Researcher: The target is a universal stress protein from Klenkia.

Target sequence: MELGQVDGSWPGADAWLVCGVSGSPNSRAALRWALREAAERDAKVMAVRVWAGGAAAARAECERDLVATVRAAVQDTGVRGRTWVRLLDGDPDGVLAALAEEADLLVLGSHEVSHGG

Starting nanobody, with each chain numbered sequentially: QVQLQESGGGLVQAGGSLRLSCAASGRTFITFAMGWFRQAPGKEREFVATVLLDSGETVYADFVKGRFTLSRDNAKNMVYLQMNSLKPEDTAVYYCGATSLIEIATSPSDYDYWGQGTQVTVSS

This is the structural model for those sequences.
């Protein structure tokens, strides 16, 4: 099953993989995969989590967890120099959909993304 | 948007000291690291120092190690560059940069956001 259509502009100077990061074991595995794939494609990774609202202290904790998770994945894979981290505000489905419109590939932490369907 | 505002530049005699400050504001993106770069007329922007905001880990360019100290105040979203033993060769516009690249970043191309710059002039 394909979760989305991969743009035929691979590889490009501005190629991006967007990876949703929840901190779960599946999410950590998906991020490691995305890092390795980005290295293979000479692409960049945007590791993203969406904050839907809540107390400022909870948001700060979420941010620290996100950074720690991404740092661990970089250490585990040895894939360096290509991973940016974002904690974005908004509706998760809407924010991820908007990012997917700009990305060459979307990788979700709860499922591995399959190419071609 | 992340906005960066430098301050603390000025004219100082050789051997003197200056303390540069960079204030970060805006909450659109994680600012993982902040750093200082400098640019003399006719030259490319070159790395001076950077710090990871969560751990405090710092990296300095070889030519400034021992004379400059980079520090941070996370409560105020500030980084500071204490510059001692200044030389005429340190004369440049100093820029604060910020990035959400997860690693220590020493190249200008790794930085997402820049301040307007502050002039440092060291007279002999």
């Amino acid at each position: 099953m394909e979760l989305g259509q991969v743009d035929g502009s691979w590889p490009g100077a501005d190629a991006w993989l967007v990876c949703g990061v929840s901190g779960s074991p599946n999410s950590r595995a998906a991020l490691r995969w995305a890092l390795r794939e980005a290295a293979e494609r000479d692409a960049k990774v945007m590791a993203v989590r969406v904050w839907a609202g809540g107390a400022a202290a909870a948001r700060a904790e979420c941010e620290r967890d996100l950074v720690a998770t991404v740092r661990a994945a970089v250490q585990d894979t040895g894939v360096r120099g290509r991973t940016w981290v974002r904690l974005l505000d908004g509706d998760p489905d809407g924010v991820l959909a908007a990012l997917a419109e700009e990305a060459d590939l979307l990788v979700l932490g709860s499922h591995e993304v399959s190419h071609g369907g | 948007q992340v906005q960066l505002q430098e301050s603390g530049g000025g004219l100082v005699q050789a051997g003197g000291s200056l303390r540069l400050s960079c204030a970060a504001s805006g909450r659109t993106f994680i600012t993982f690291a902040m750093g200082w770069f400098r640019q003399a007329p006719g030259k490319e922007r070159e790395f001076v120092a950077t710090v990871l905001l969560d751990s405090g880990e710092t990296v300095y360019a070889d030519f400034v190690k021992g004379r400059f100290t980079l520090s941070r105040d996370n409560a105020k979203n500030m980084v500071y560059l204490q510059m001692n033993s200044l030389k005429p060769e340190d004369t440049a516009v100093y820029y604060c940069g910020a990035t959400s690249l997860i690693e220590i970043a020493t190249s200008p191309s790794d930085y997402d956001y820049w301040g307007q710059g502050t002039q440092v002039t060291v007279s002999s």

Modeller: All structures and outcomes here are predictions, with no measurements behind them.

Researcher: What does S to R at position 100, in the binder's CDR3, do?

Modeller: The modelled interface deteriorates. S100 pairs backbone to backbone with target V85 and hydrogen-bonds to target R86, whereas the variant has no reliable placement. A long, positive side chain probably fits poorly beside R86.

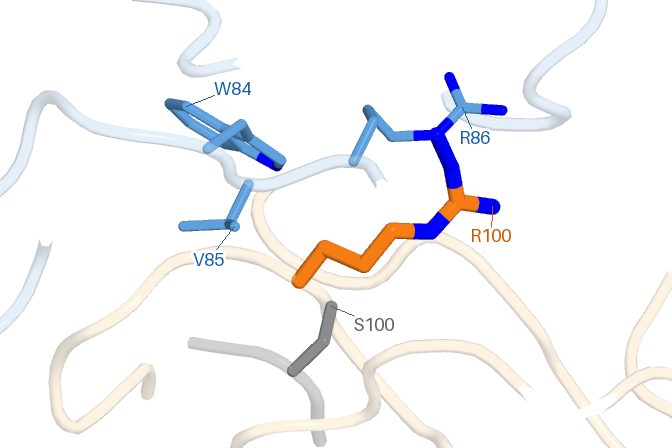
S to R at position 100, with the old side chain gray, the new one orange, and target W84, V85 and R86 blue. These views use one predicted model apiece and draw its polar contacts as dashes; the text goes by what most predictions agree on, which may be fewer bonds.

Researcher: And L to R at position 101?

Modeller: That is predicted to be advantageous, and the variant becomes the template, the design that edits build on. L101 lies along target G81 through W84. R101 still rests against G81 and W84 and adds a hydrogen bond to the G81 backbone. Arginine seems to suit this spot by combining a nonpolar stem with a donor at its tip.

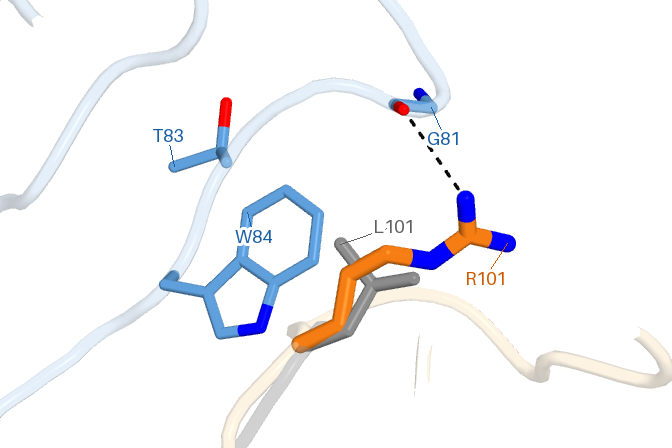
L to R at position 101, with the old binder overlaid on the new pose beside target G81, T83 and W84.

Researcher: What about D to R at position 54 with T to S at position 99?

Modeller: The modelled interaction gets much weaker. D54, in CDR2, forms a salt bridge with target R71, and T99 grazes target W84. The variant cannot be placed with confidence. Repulsion between R54 and R71 is plausible, but the step doesn't separate the edits.

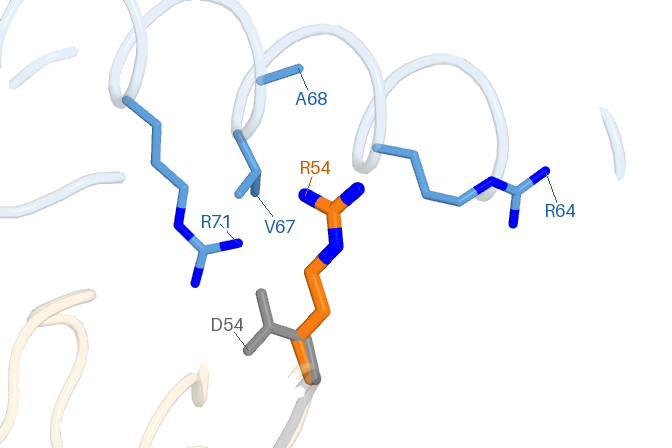
D to R at position 54, overlaid on the earlier pose near target R64, V67, A68 and R71.

Researcher: How does I to P at position 102 fare?

Modeller: It is predicted to be severely damaging. I102 nestles against target V70, R71, T83 and V85, and its backbone hydrogen-bonds with that of T83. Proline has neither isoleucine's reach nor a backbone NH, which may explain why no dependable pose emerges.

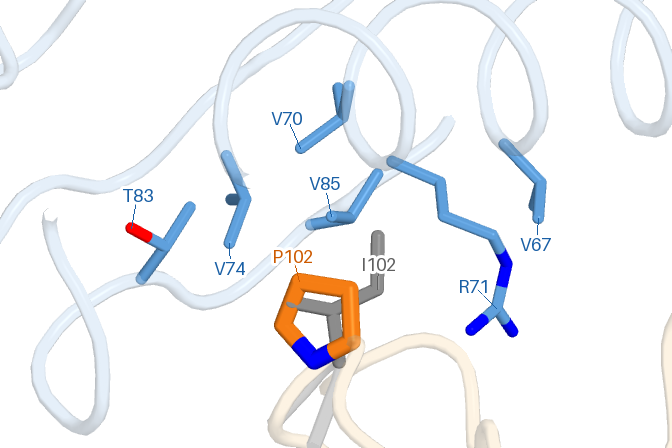
I to P at position 102, among target V70, R71, T83 and V85.

Researcher: Take D to V at position 54 with S to P at position 100.

Modeller: Together they are expected to reduce affinity greatly, leaving the pose uncertain. Valine cannot form the salt bridge to target R71, and proline would likely disrupt the backbone pairing with target V85. Their shares of the loss are unknown.

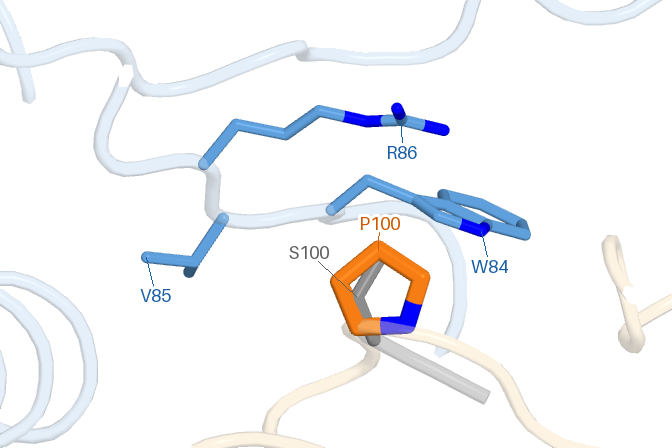
S to P at position 100, beside target W84, V85 and R86.

Researcher: What follows from R to K at position 101 with E to N at position 103?

Modeller: The modelled interaction weakens. R101 and E103 both hydrogen-bond to the target's G81 backbone, and they lean on target W84 and R80 respectively. In the variant the binder shifts, neither new residue holds a lasting contact, and I102 leaves target R71. Even related side chains, changed together, can unsettle this patch.

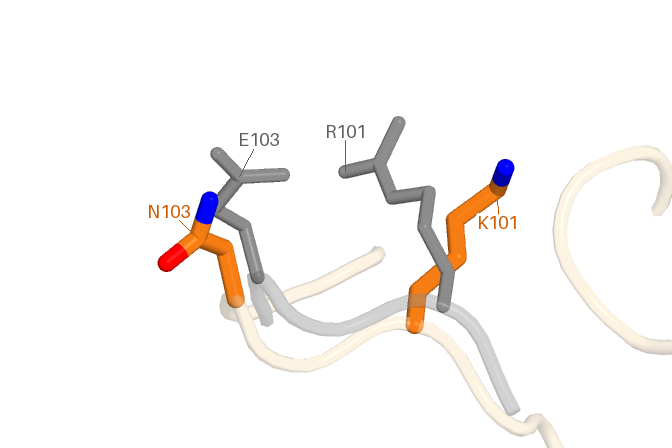
R to K at position 101 and E to N at position 103, with the old binder overlaid on the new pose.

Researcher: And D to S at position 54 with E to D at position 103?

Modeller: The modelled interface improves, and both edits join the template. S54 gives up the salt bridge to target R71 and has no stable partner. D103 keeps the hydrogen bond to target G81, now presses against that residue, and gains a salt bridge with target R80. The shorter acid may position its charge better, though neither edit can be credited alone.

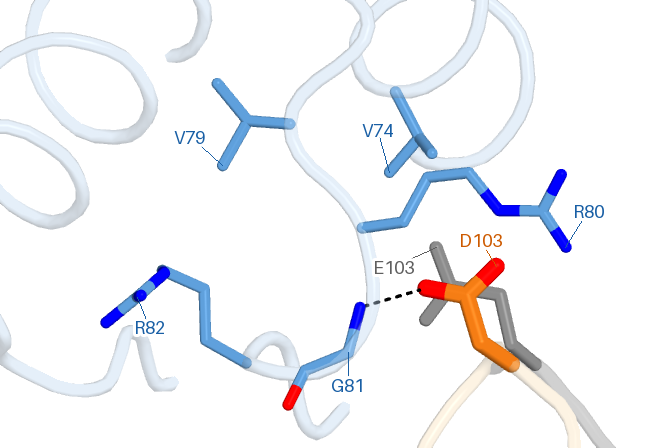
E to D at position 103, near target R80, G81 and R82.

Researcher: What about T to S at position 99 with S to D at position 100?

Modeller: This pair is predicted to be damaging. Position 99 still only brushes target W84. D100 keeps the pairing with target V85 and forms a salt bridge with R86, while binder S54 and I102 gain contacts with target R71 and T83 respectively. However, I30 loses its packing against target V67 and V85, as does D103 against G81. Those losses may outweigh the new charge pair.

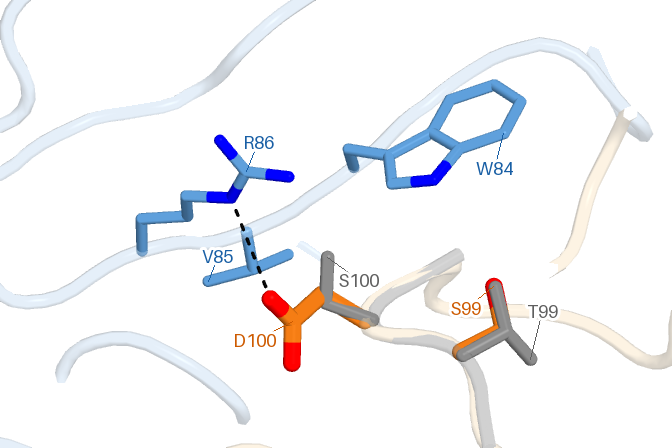
T to S at position 99 and S to D at position 100, beside target W84, V85 and R86.

Researcher: In CDR1, what does G to W at position 26 do?

Modeller: It is predicted to be tolerated, with no real change, so the template keeps glycine. Neither residue engages the target consistently. Binder T28 picks up a contact with target R59, without evident benefit.

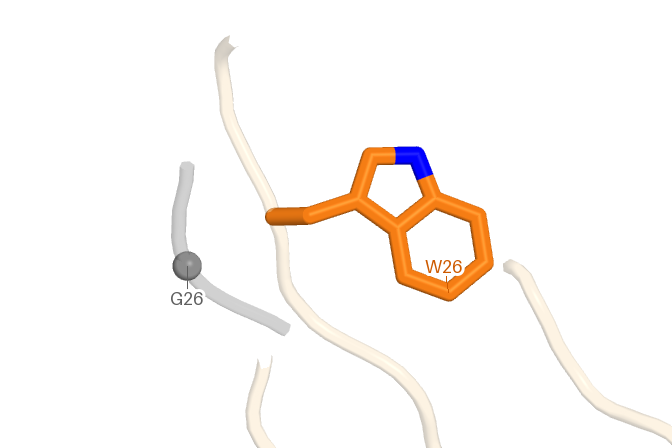
G to W at position 26, with the old binder overlaid on the new pose.

Researcher: And D to Y at position 103?

Modeller: The modelled interface deteriorates sharply, and no trustworthy pose remains. D103 fits against target R80 and G81, pairing with the arginine's charge. Tyrosine removes the acid and may be too bulky for this loop.

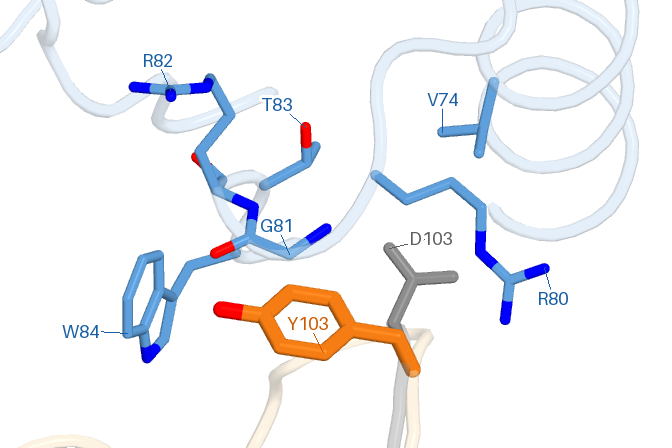
D to Y at position 103, overlaid on the earlier pose near target R80, G81 and R82.

Researcher: How about D to T at position 110, further along CDR3?

Modeller: A large drop in affinity is expected. D110 only skims target W84, yet the variant has no convincing placement. That faint contact doesn't explain the result.

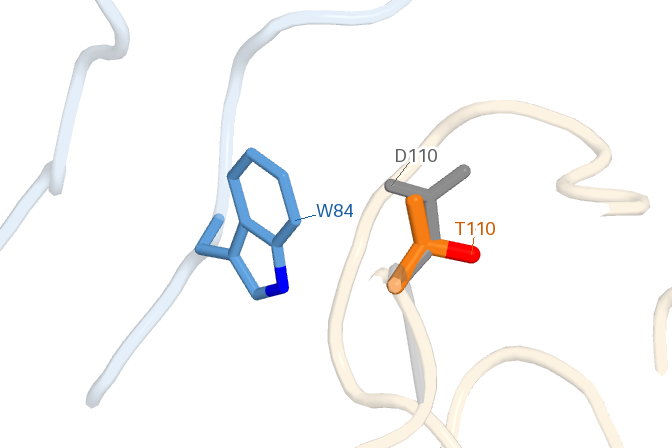
D to T at position 110, overlaid on the earlier pose beside target W84.

Researcher: What does S to R at position 100 do on the current template?

Modeller: Here it is predicted to be strongly damaging. Serine's hydrogen bonds to target V85 and R86 again give way to an unresolved pose, consistent with crowding or repulsion near R86.

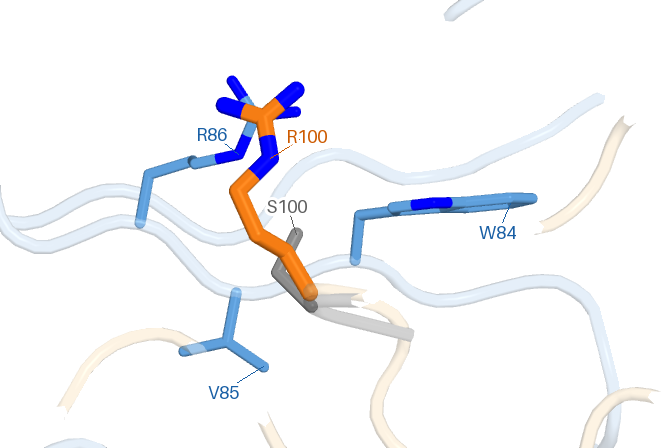
S to R at position 100, overlaid on the earlier pose beside target W84, V85 and R86.

Researcher: And R to W at position 101?

Modeller: The modelled interaction becomes far weaker, with no settled arrangement. A rigid indole probably cannot copy the way arginine lies against target W84 while reaching the G81 backbone.

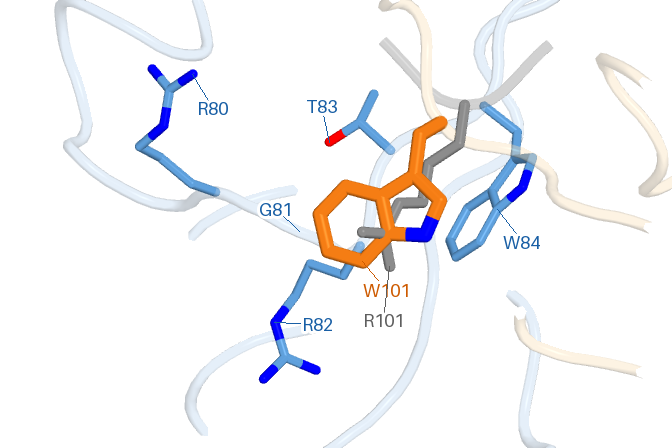
R to W at position 101, along target R80 through W84.

Researcher: What happens with F to N at position 29?

Modeller: Predicted affinity stays about the same, and the template retains F29. Its ring rests on target R86, whereas N29 only grazes R86, L87 and L88. Binder I102 gains contact with target T83. The ring appears dispensable.

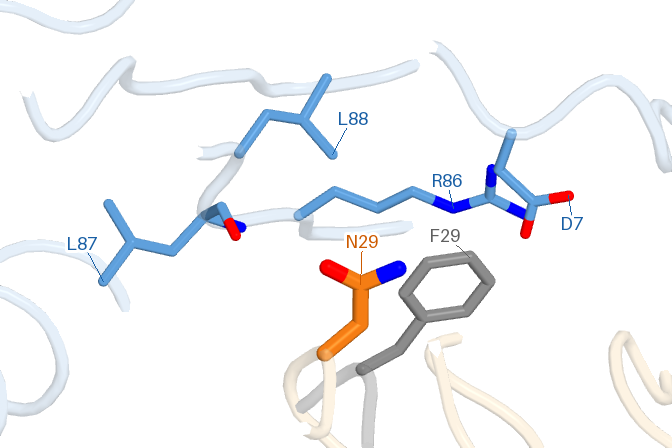
F to N at position 29, near target R86, L87 and L88.

Researcher: How does D to E at position 110 compare?

Modeller: It is expected to reduce affinity. Both acids make only glancing contact with target W84, so the contacts offer no explanation. Aspartate might help shape CDR3 through its length as well as its charge.

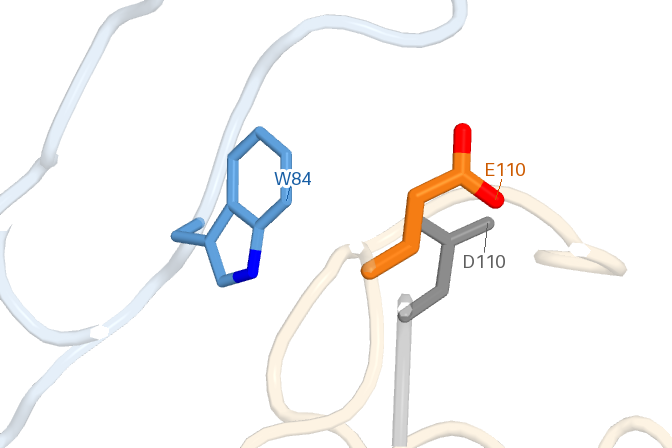
D to E at position 110, beside target W84.

Researcher: Take R to T at position 101 with D to M at position 110.

Modeller: The modelled interface deteriorates badly, and the binder's position is in doubt. Threonine is probably too short to reproduce arginine's contacts with target G81 and W84, while methionine replaces the sensitive aspartate near W84. Either or both could be responsible.

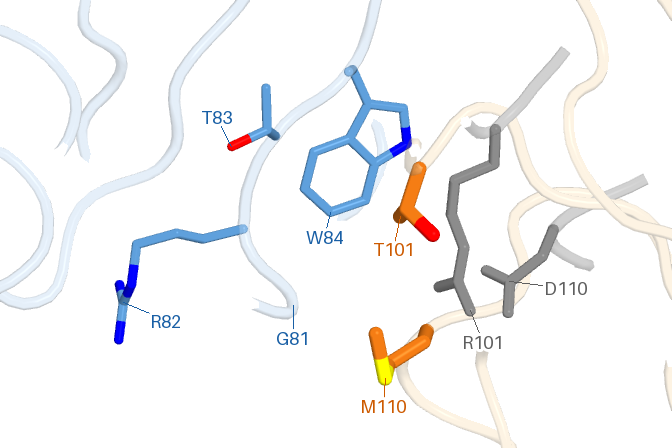
R to T at position 101 and D to M at position 110, near target G81 through W84.

Researcher: What about I to N at position 30 with R to L at position 101?

Modeller: The combination is predicted to be highly damaging. I30 sits against target E63, V67, V85 and R86, but N30 merely brushes E63, R86 and L87. L101 contacts target R82, T83 and W84 without arginine's hydrogen bond to G81. Lost nonpolar packing and the missing bond may both matter, and a contact gained between I102 and target T83 doesn't compensate.

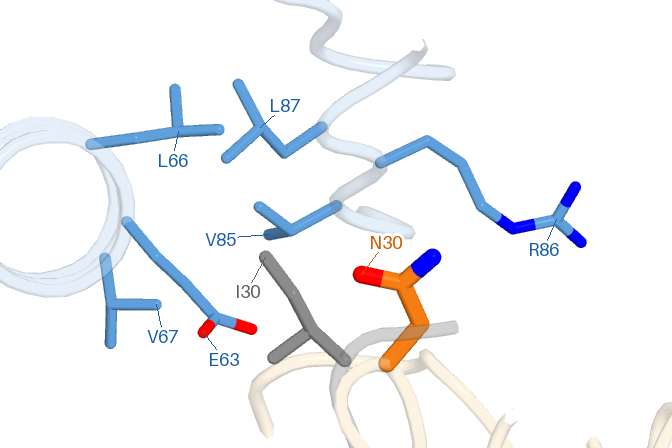
I to N at position 30, among target E63, V67, V85 and R86.

Researcher: And Y to G at position 113?

Modeller: That is expected to enhance affinity, and it enters the template. Neither residue has a persistent target contact, but I102 gains packing against target T83, and D110 gains a backbone hydrogen bond to target W84. The effect looks indirect: glycine may let CDR3 settle closer to the target strand.

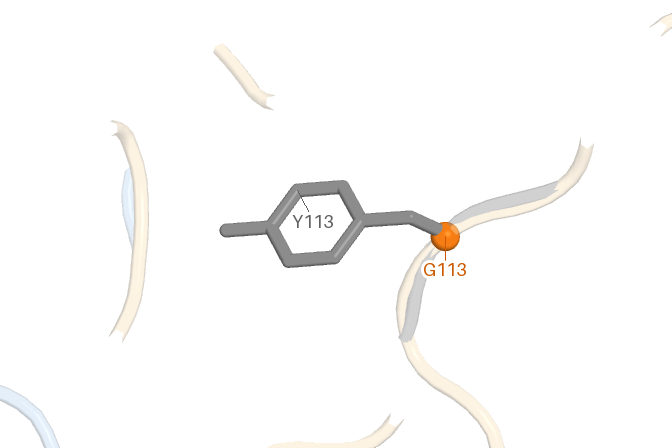
Y to G at position 113, with the old binder overlaid on the new pose.

Researcher: Which design comes out best overall?

Modeller: The one carrying D to S at position 54, L to R at position 101, E to D at position 103 and Y to G at position 113. Its modelled interaction is far stronger than the starting design's, and its interface is predicted with confidence.

Final sequence: QVQLQESGGGLVQAGGSLRLSCAASGRTFITFAMGWFRQAPGKEREFVATVLLSSGETVYADFVKGRFTLSRDNAKNMVYLQMNSLKPEDTAVYYCGATSRIDIATSPSDYDGWGQGTQVTVSS

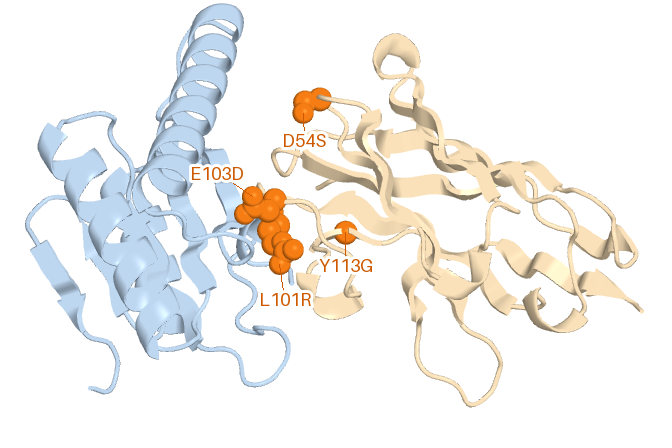
The final complex, with the target pale blue, the binder pale orange and side chains that differ from the start as orange spheres.

Researcher: What does this target want from a binder?

Modeller: The predictions favor a CDR3 that pairs its backbone with the target strand at T83 and V85. That means a small, polar serine at binder position 100 and a branched, nonpolar isoleucine at 102, which also reaches the target helix at V70 and R71. Arginine at 101 spans target G81 and W84. A short acid at 103 suits the target's R80 and G81 loop, although its salt bridge is absent from the final model.

Around this core, binder I30 and F32 cover target V67 and V85, D110 and D112 engage target W84, and D112 forms a salt bridge with target R86. Glycine is favored over tyrosine at 113, positions 26 and 29 tolerate the edits tried, and an acid at 54 appears unnecessary alongside D103. The predictions argue against proline in the paired backbone, arginine at 100, bulky aromatics at 101 or 103, and replacing D110, even with another acid.